# Designing a minibinder for a histone-like protein

How do you grip a surface that is oily in some places and charged in others? This site, on a putative histone-like DNA-binding protein from Flavobacteriaceae, mixes valines, leucines and isoleucines with acidic and basic side chains. Covering hydrocarbon is usually favorable, but pulling water away from a charge costs energy unless a partner takes its place.

Target sequence: MSIHYRVHARPNPQNRTAPAKYYATSVVNGTTDLDALADTISQQCSVTPSDCYAVLIALETNMMQELREGKSVKLGRIGSFRVSVISEGKDTAAAVTPAAMKQRKIIFKPAQAMQQMLQKLSFKKIK

Starting binder sequence: SDSDEAWEFFIELIAALLEMRGDRSALEAARKFLKIAEKSENEGVRREARSLLRKVEERLKSS

Co-folded model of the target and the binder:
């Protein structure tokens, strides 16, 4: 199995007379979901899909609860998740209140195992 | 093997779940799976499952 990519030309925006350069863009090769993952795990571990699904749903629910409480969630070989906020600027420290929070993001940091997987990718050019 | 790797991965997810506050429903889901893993042919999987099961039972008892 491999990462699919397409190639396209990109002209030089700073010098229109320079030769174009060619770049690859990865193409999603399908989508999986929680039901499909539960089926796969159940087959590999010889357990029922419903038991796998129950654990996966519990993981989702509890992960969101921990993040909501400002905790980092670490998932072994996958990575860690945390909430990050950015406030607007205020003239005084006292003016910084919850209302100043303008951007809220989930930050994902891949685990070492995930980063090692990225170093072993293979690629397949498609049309 | 693919079976051993899948068990190791899923056991690590259950360990992560047990580090969270988790409601009773989450603990019971983990327990059900761990009781199955306890009967695995793989000694490593059985050992890890027993360890995590002790944690789950302790949490259910003190909740």
């Amino acid at each position: 199995m491999s990462i699919h990519y397409r190639v396209h030309a990109r002209p030089n925006p700073q010098n229109r007379t320079a030769p174009a350069k060619y770049y690859a863009t990865s193409v999603v090769n399908g989508t999986t979901d929680l039901d499909a993952l539960a089926d796969t795990i159940s087959q590999q571990c010889s357990v029922t899909p419903s038991d796998c699904y129950a654990v996966l749903i519990a993981l989702e629910t509890n992960m969101m609860q921990e993040l909501r409480e400002g905790k980092s969630v670490k998932l072994g070989r996958i990575g860690s998740f945390r909430v990050s906020v950015i406030s607007e600027g205020k003239d005084t420290a006292a003016a910084v209140t919850p209302a100043a929070m303008k951007q809220r993001k989930i930050i994902f940091k891949p685990a070492q195992a995930m980063q090692q997987m990225l170093q072993k990718l293979s690629f397949k050019k498609i049309k | 093997s693919d079976s051993d790797e899948a068990w190791e991965f899923f056991i690590e997810l259950i360990a992560a779940l047990l580090e969270m506050r988790g409601d009773r429903s989450a603990l019971e889901a983990a327990r059900k799976f761990l009781k199955i893993a306890e009967k695995s042919e793989n000694e490593g999987v059985r050992r890890e499952a027993r360890s995590l099961l002790r944690k789950v039972e302790e949490r259910l008892k003190s909740s």

All structures and outcomes here are computed rather than measured, with a model's score of the interface standing in for binding.

The binder has 63 residues and meets the target with two helices and the loop between them. Its first helix sets Phe10, Leu13 and Leu17 against a patch that includes target Ile41, Val55 and Leu59. Its second helix brings Phe33 and Ile36 to target Val47. Binder Glu8 and Glu12 form salt bridges with target Arg77, and binder Lys32 forms one with target Asp51.

A script chooses the mutations, all in the binder. Each mutant is built from and compared with the template, the best design so far.

## Isoleucine 14 to glutamate, aspartate 23 to threonine, alanine 26 to histidine, isoleucine 36 to tyrosine

This mutant is far inferior by the score, and the model cannot place it reliably. Of the four original residues, only Ile36 makes substantial contact, with target Val47. A tyrosine ring may be too bulky there, but the four effects cannot be separated.

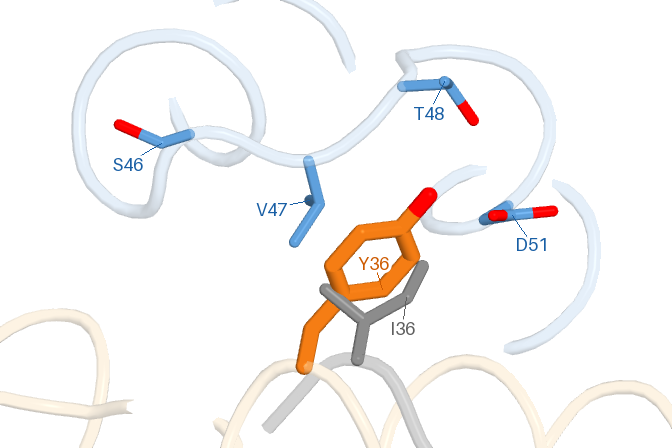
Isoleucine 36 to tyrosine, with the old side chain in gray, the new one in orange, and target Ser46, Val47, Thr48 and Asp51 in blue. Only one of the repeated predictions is pictured each time, with dashes for its possible hydrogen bonds; the text follows the consensus of the predictions, so the two can differ.

## Serine 3 to arginine, leucine 13 to glycine, aspartate 23 to glutamate, isoleucine 36 to asparagine

These mutations are predicted to diminish binding sharply, leaving no dependable bound structure. In the template, Ser3 hydrogen-bonds to the backbone of target Gln44, while binder Leu13 and Ile36 cover target Leu59 and Val47. Glycine has no side chain and tends to loosen helices, and asparagine is polar, so lost hydrophobic packing is a plausible cause.

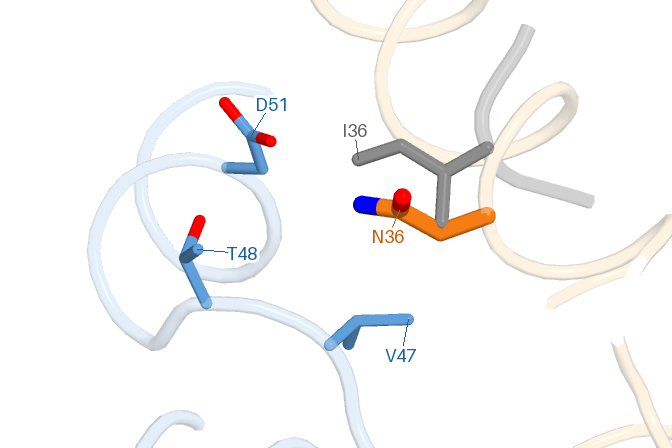
Isoleucine 36 to asparagine, beside target Val47, Thr48 and Asp51.

## Phenylalanine 10 to threonine, arginine 21 to glutamate, alanine 26 to leucine, isoleucine 36 to serine

By the score, this combination is far inferior, and its placement is uncertain. Binder Phe10 spans target Ile41, Val55 and Leu56, a reach that threonine probably cannot match. Binder Arg21 hydrogen-bonds through its backbone to target Glu66, so a glutamate here could also bring two negative charges together.

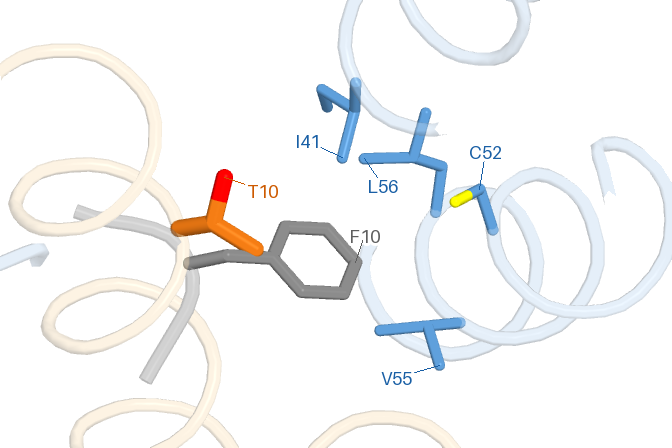
Phenylalanine 10 to threonine, among target Ile41, Cys52, Val55 and Leu56.

## Tryptophan 7 to phenylalanine, glutamate 12 to aspartate, arginine 21 to lysine, phenylalanine 33 to leucine

Predicted binding is about unchanged, so the template stays. Binder Phe7 keeps target Cys45 but gives up Val47, and binder Leu33 keeps target Val47 but gives up Cys52. Hydrogen bonds to target Glu66 and Gln44 disappear.

In return, binder Asp12 preserves the salt bridge to target Arg77, bonds to its backbone and touches target Gly76. Binder Asp2 and Glu8 gain contacts too. Every swap keeps its chemical class, and the gains and losses appear to cancel.

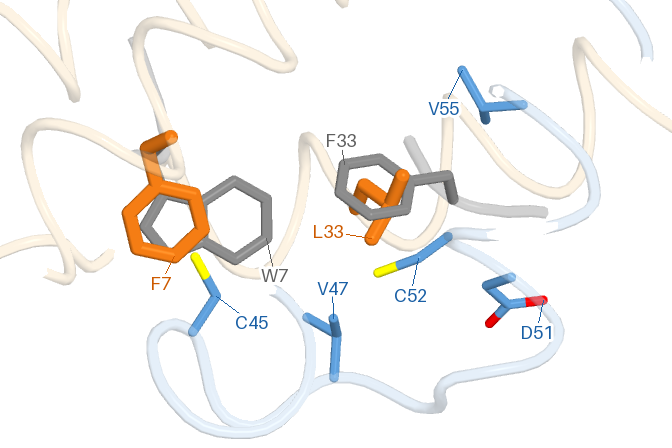
Phenylalanine 33 to leucine and tryptophan 7 to phenylalanine, with target Cys45, Val47 and Cys52.

## Phenylalanine 10 to glutamine, phenylalanine 33 to tryptophan

The pair is predicted to diminish binding greatly, and no convincing complex emerges. Glutamine offers a polar amide to the oily patch around target Val55, while tryptophan needs more room than the ring that rests on target Val47 and Cys52. Either could be responsible.

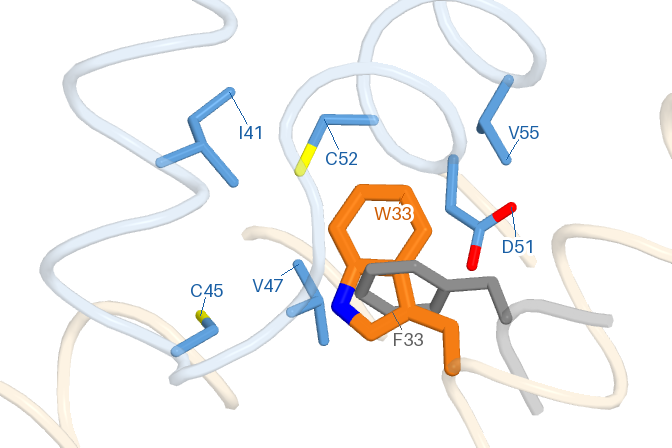
Phenylalanine 33 to tryptophan, near target Cys45, Val47, Asp51 and Cys52.

## Aspartate 23 to serine, lysine 32 to tyrosine

The score rates this mutant far inferior. Binder Tyr32 still lies against target Asp51, but a neutral ring cannot replace lysine's salt bridge. Binder Ser23 loses a faint contact with target Asn62, and binder Phe10 slips off target Leu56. Leaving the aspartate without a positive partner may account for much of the drop.

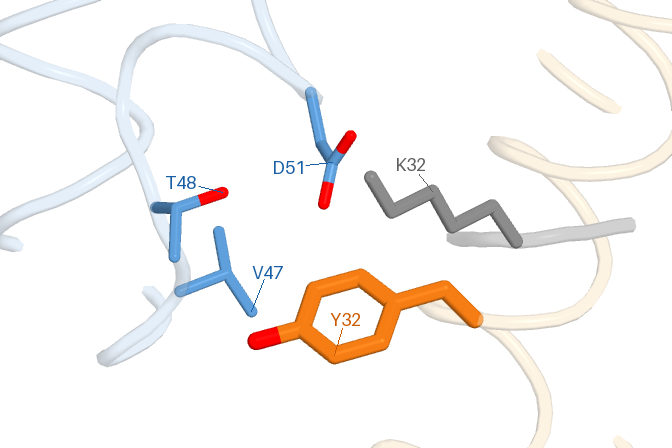
Lysine 32 to tyrosine, beside target Val47, Thr48 and Asp51.

## Glutamate 8 to phenylalanine, glycine 22 to proline, serine 25 to arginine, alanine 29 to glycine

This set is predicted to boost binding, and all four mutations enter the template. Where binder Ser25 has no lasting contact, Arg25 forms a salt bridge with target Asp51, hydrogen-bonds to the backbone of target Ser50 and lies against target Ala54. Binder Ala29 previously rested on that alanine, so trimming it to glycine may make room for the arginine.

Binder Phe8 and Pro22 only graze the target. Both salt bridges to target Arg77 and the hydrogen bond to target Gln44 vanish, while binder Arg21 gains a bridge to target Glu66. The new arginine is an appealing explanation, but this mutant does not isolate it.

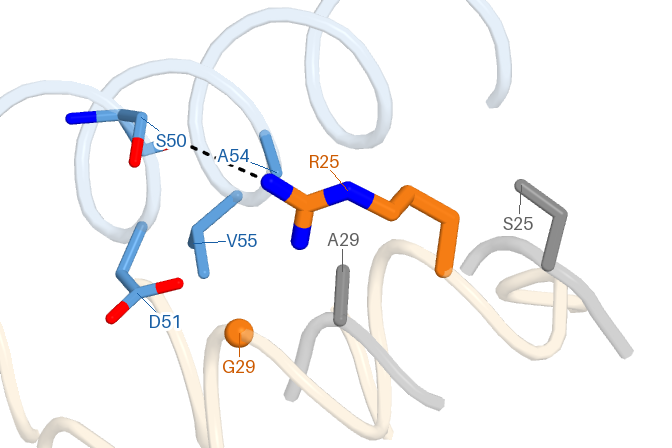
Alanine 29 to glycine and serine 25 to arginine, with target Ser50, Asp51, Ala54 and Val55.

## Tryptophan 7 to phenylalanine, lysine 32 to threonine

The mutant is superior by the score and becomes the template. The contacts do not explain why: before and after, binder position 7 touches target Cys45 and position 32 touches target Asp51. Binder Arg25 already supplies the salt bridge there, which may make the lysine dispensable.

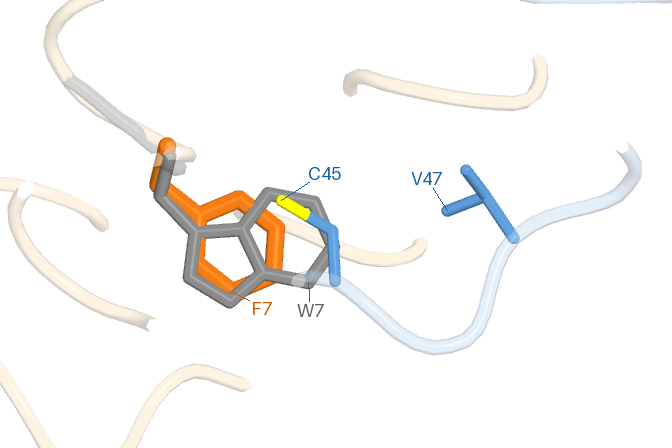
Tryptophan 7 to phenylalanine, beside target Cys45 and Val47.

## Serine 3 to glutamate, threonine 32 to arginine

The score is essentially level, and neither mutation is kept. Binder position 3 still only brushes target Gln44 and Cys45. Binder Arg32 gains a salt bridge to target Asp51, but binder Arg25 loses its own, along with its hydrogen bond. The arginines seem to compete for one partner.

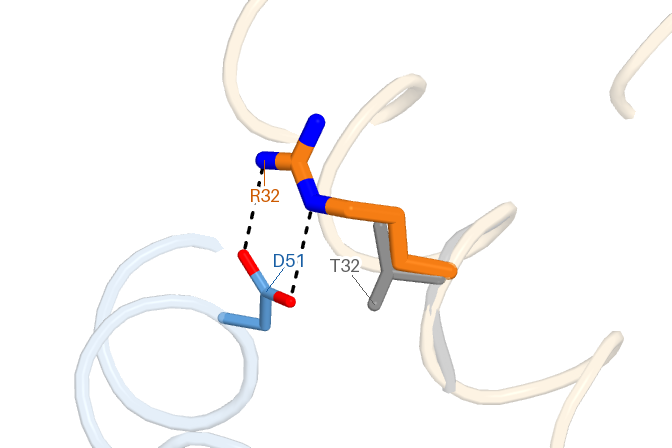
Threonine 32 to arginine, next to target Asp51.

## Arginine 25 to lysine, alanine 30 to isoleucine

Together these are predicted to diminish binding. Binder Lys25 keeps the charge but holds none of arginine's contacts, suggesting that the reach and hydrogen-bonding geometry of the guanidinium group matter. Binder position 30 skims target Val55 either way. Elsewhere, binder Glu12 regains its bridge to target Arg77, while binder Arg21 approaches the like-charged target Lys71.

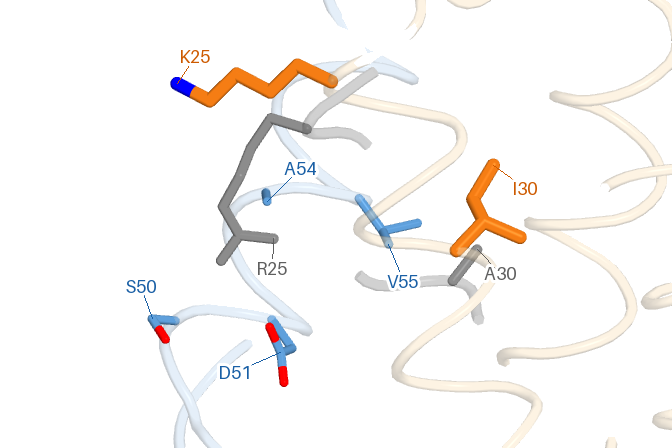
Arginine 25 to lysine and alanine 30 to isoleucine, with target Ser50, Asp51, Ala54 and Val55.

## Phenylalanine 7 to tryptophan, alanine 16 to valine, phenylalanine 33 to arginine, isoleucine 36 to alanine

This mutant scores as far inferior, with no trustworthy bound arrangement. In the template, Phe7, Phe33 and Ile36 together cover target Cys45 and Val47, and binder Ala16 meets target Leu75. Putting a charge into that hydrophobic cluster while shortening its isoleucine probably breaks it up.

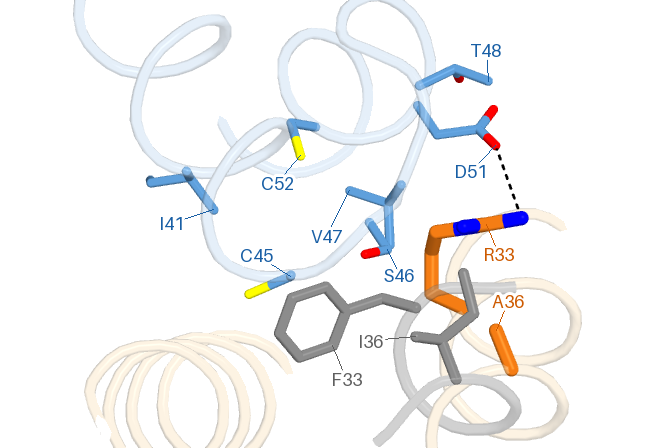
Phenylalanine 33 to arginine and isoleucine 36 to alanine, around target Cys45, Val47, Asp51 and Cys52.

## Phenylalanine 8 to isoleucine, leucine 13 to valine, leucine 17 to lysine, arginine 25 to lysine

Predicted binding diminishes steeply, and the model cannot settle on a complex. Both binder leucines touch target Leu59, with Leu17 also reaching target Ala58 and Asn62. Valine shortens one and lysine charges the other, which likely weakens this patch just as the binder loses Arg25.

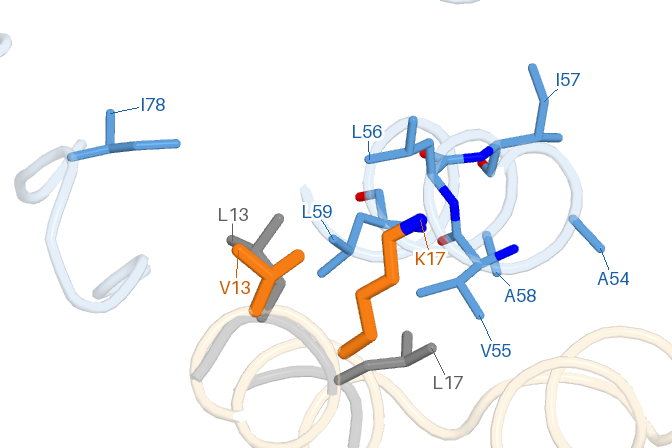
Leucine 17 to lysine and leucine 13 to valine, laid onto the template's pose near target Val55, Ala58, Leu59 and Ile78.

## Phenylalanine 9 to tryptophan, isoleucine 14 to glutamate

The result is comparable by the score, and the template stands. Binder Trp9 keeps the contact with target Ile78 and extends to target Arg77, with no evident net benefit. Binder position 14 hardly reaches target Val55, perhaps explaining why a charge is tolerated. It also makes Glu14 an unlikely sole cause of the first mutant's drop.

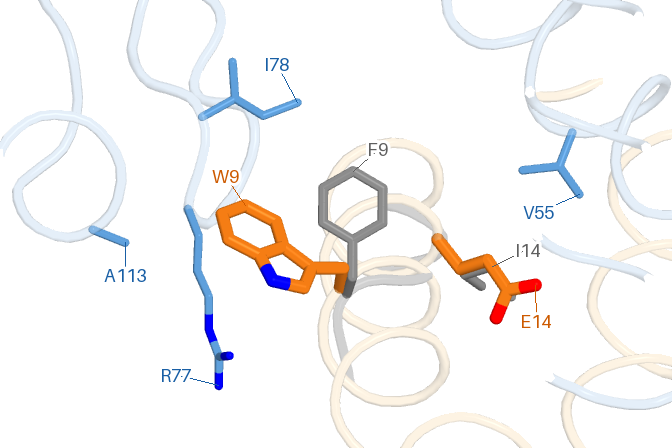
Phenylalanine 9 to tryptophan and isoleucine 14 to glutamate, with target Val55, Arg77 and Ile78.

## Serine 3 to tyrosine, phenylalanine 9 to tryptophan, leucine 13 to isoleucine, phenylalanine 33 to isoleucine

These four are predicted to diminish binding severely. Yet binder Tyr3 and Trp9 add contacts, and binder Ile13 still meets target Leu59. Binder Ile33 keeps target Val47 but trades Cys45 for Asp51, and binder Ala6 leaves target Gln44. Isoleucine branches close to the backbone and may fit poorly, but the contacts do not clearly explain so large a drop.

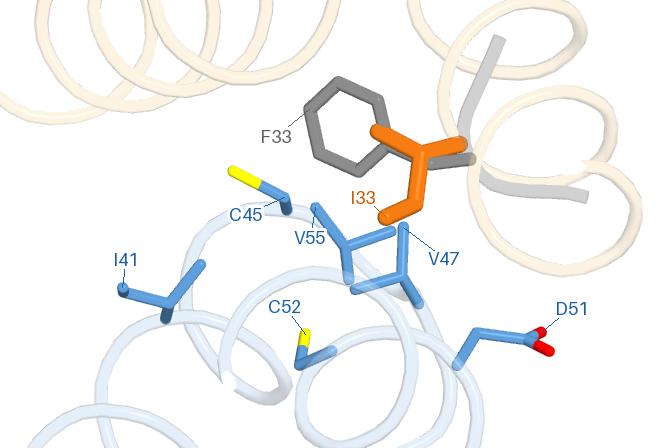
Phenylalanine 33 to isoleucine, among target Cys45, Val47, Asp51 and Cys52.

## Alanine 6 to tyrosine, isoleucine 14 to glutamate

Predicted binding holds roughly steady, and the mutant is not adopted. Binder Tyr6 retains target Gln44 and adds target Thr40, while binder Glu14 again stays marginal. Extra contact on this polar rim seems to buy little.

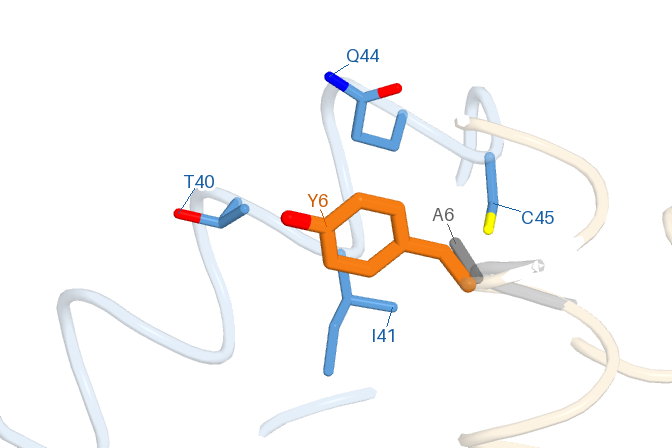
Alanine 6 to tyrosine, beside target Thr40, Ile41, Gln44 and Cys45.

## Leucine 17 to tryptophan, arginine 25 to serine

This pair is inferior by the score. Binder Trp17 meets the same target residues as leucine, Ala58, Leu59 and Asn62, whereas binder Ser25 loses target Ser50, Asp51 and Ala54. The missing arginine is the likelier cause, echoing the lysine mutants, though tryptophan's bulk could contribute.

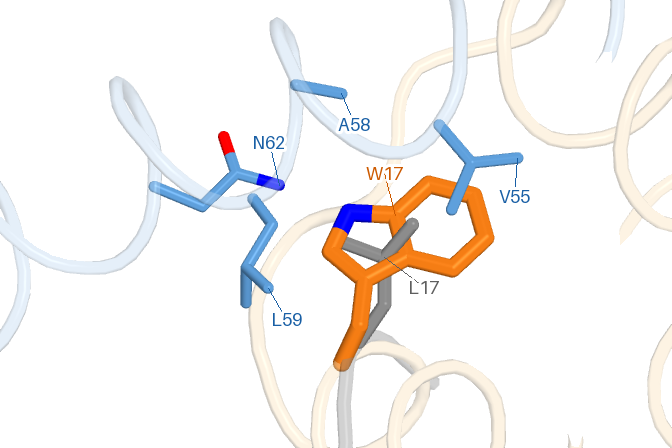
Leucine 17 to tryptophan, against target Val55, Ala58, Leu59 and Asn62.

## What this target wants from a binder

The best design is the eighth mutant, far superior to the start by the score and with a confidently modelled interface. Its new residues are Phe7, Phe8, Pro22, Arg25, Gly29 and Thr32.

Final binder sequence: SDSDEAFFFFIELIAALLEMRPDRRALEGARTFLKIAEKSENEGVRREARSLLRKVEERLKSS

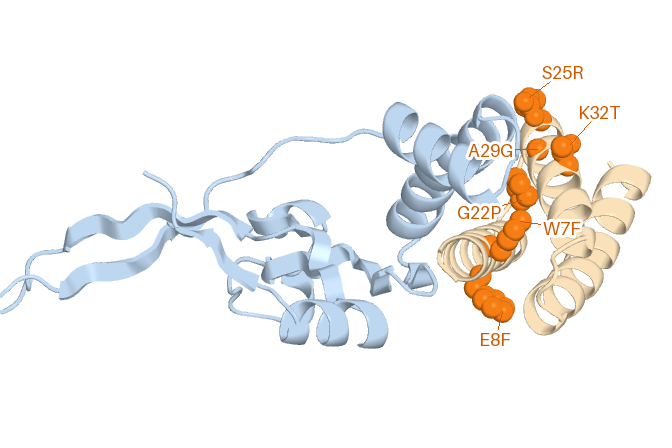
The final complex, with the target in pale blue, the binder in pale orange and the side chains that differ from the start as orange spheres.

Because every mutant combines mutations, preferences at single positions are inferences. The predictions favor a continuous hydrophobic face. Binder Phe10 covers target Ile41, Cys52, Val55 and Leu56. Binder Leu13, Leu17 and Met20 surround target Leu59, and binder Phe7, Phe33 and Ile36 cover target Cys45 and Val47. Leucine also appears tolerable at binder position 33.

They also favor one positive partner for target Asp51, with binder Arg25 serving well alongside a small Gly29 and a neutral Thr32. Salt bridges to target Arg77 look optional, and larger rings at binder positions 6 and 9 offer no clear gain. The changes to avoid, by these predictions, are polar or much smaller side chains at binder positions 10, 13, 17, 33 and 36, and lysine or serine in place of Arg25.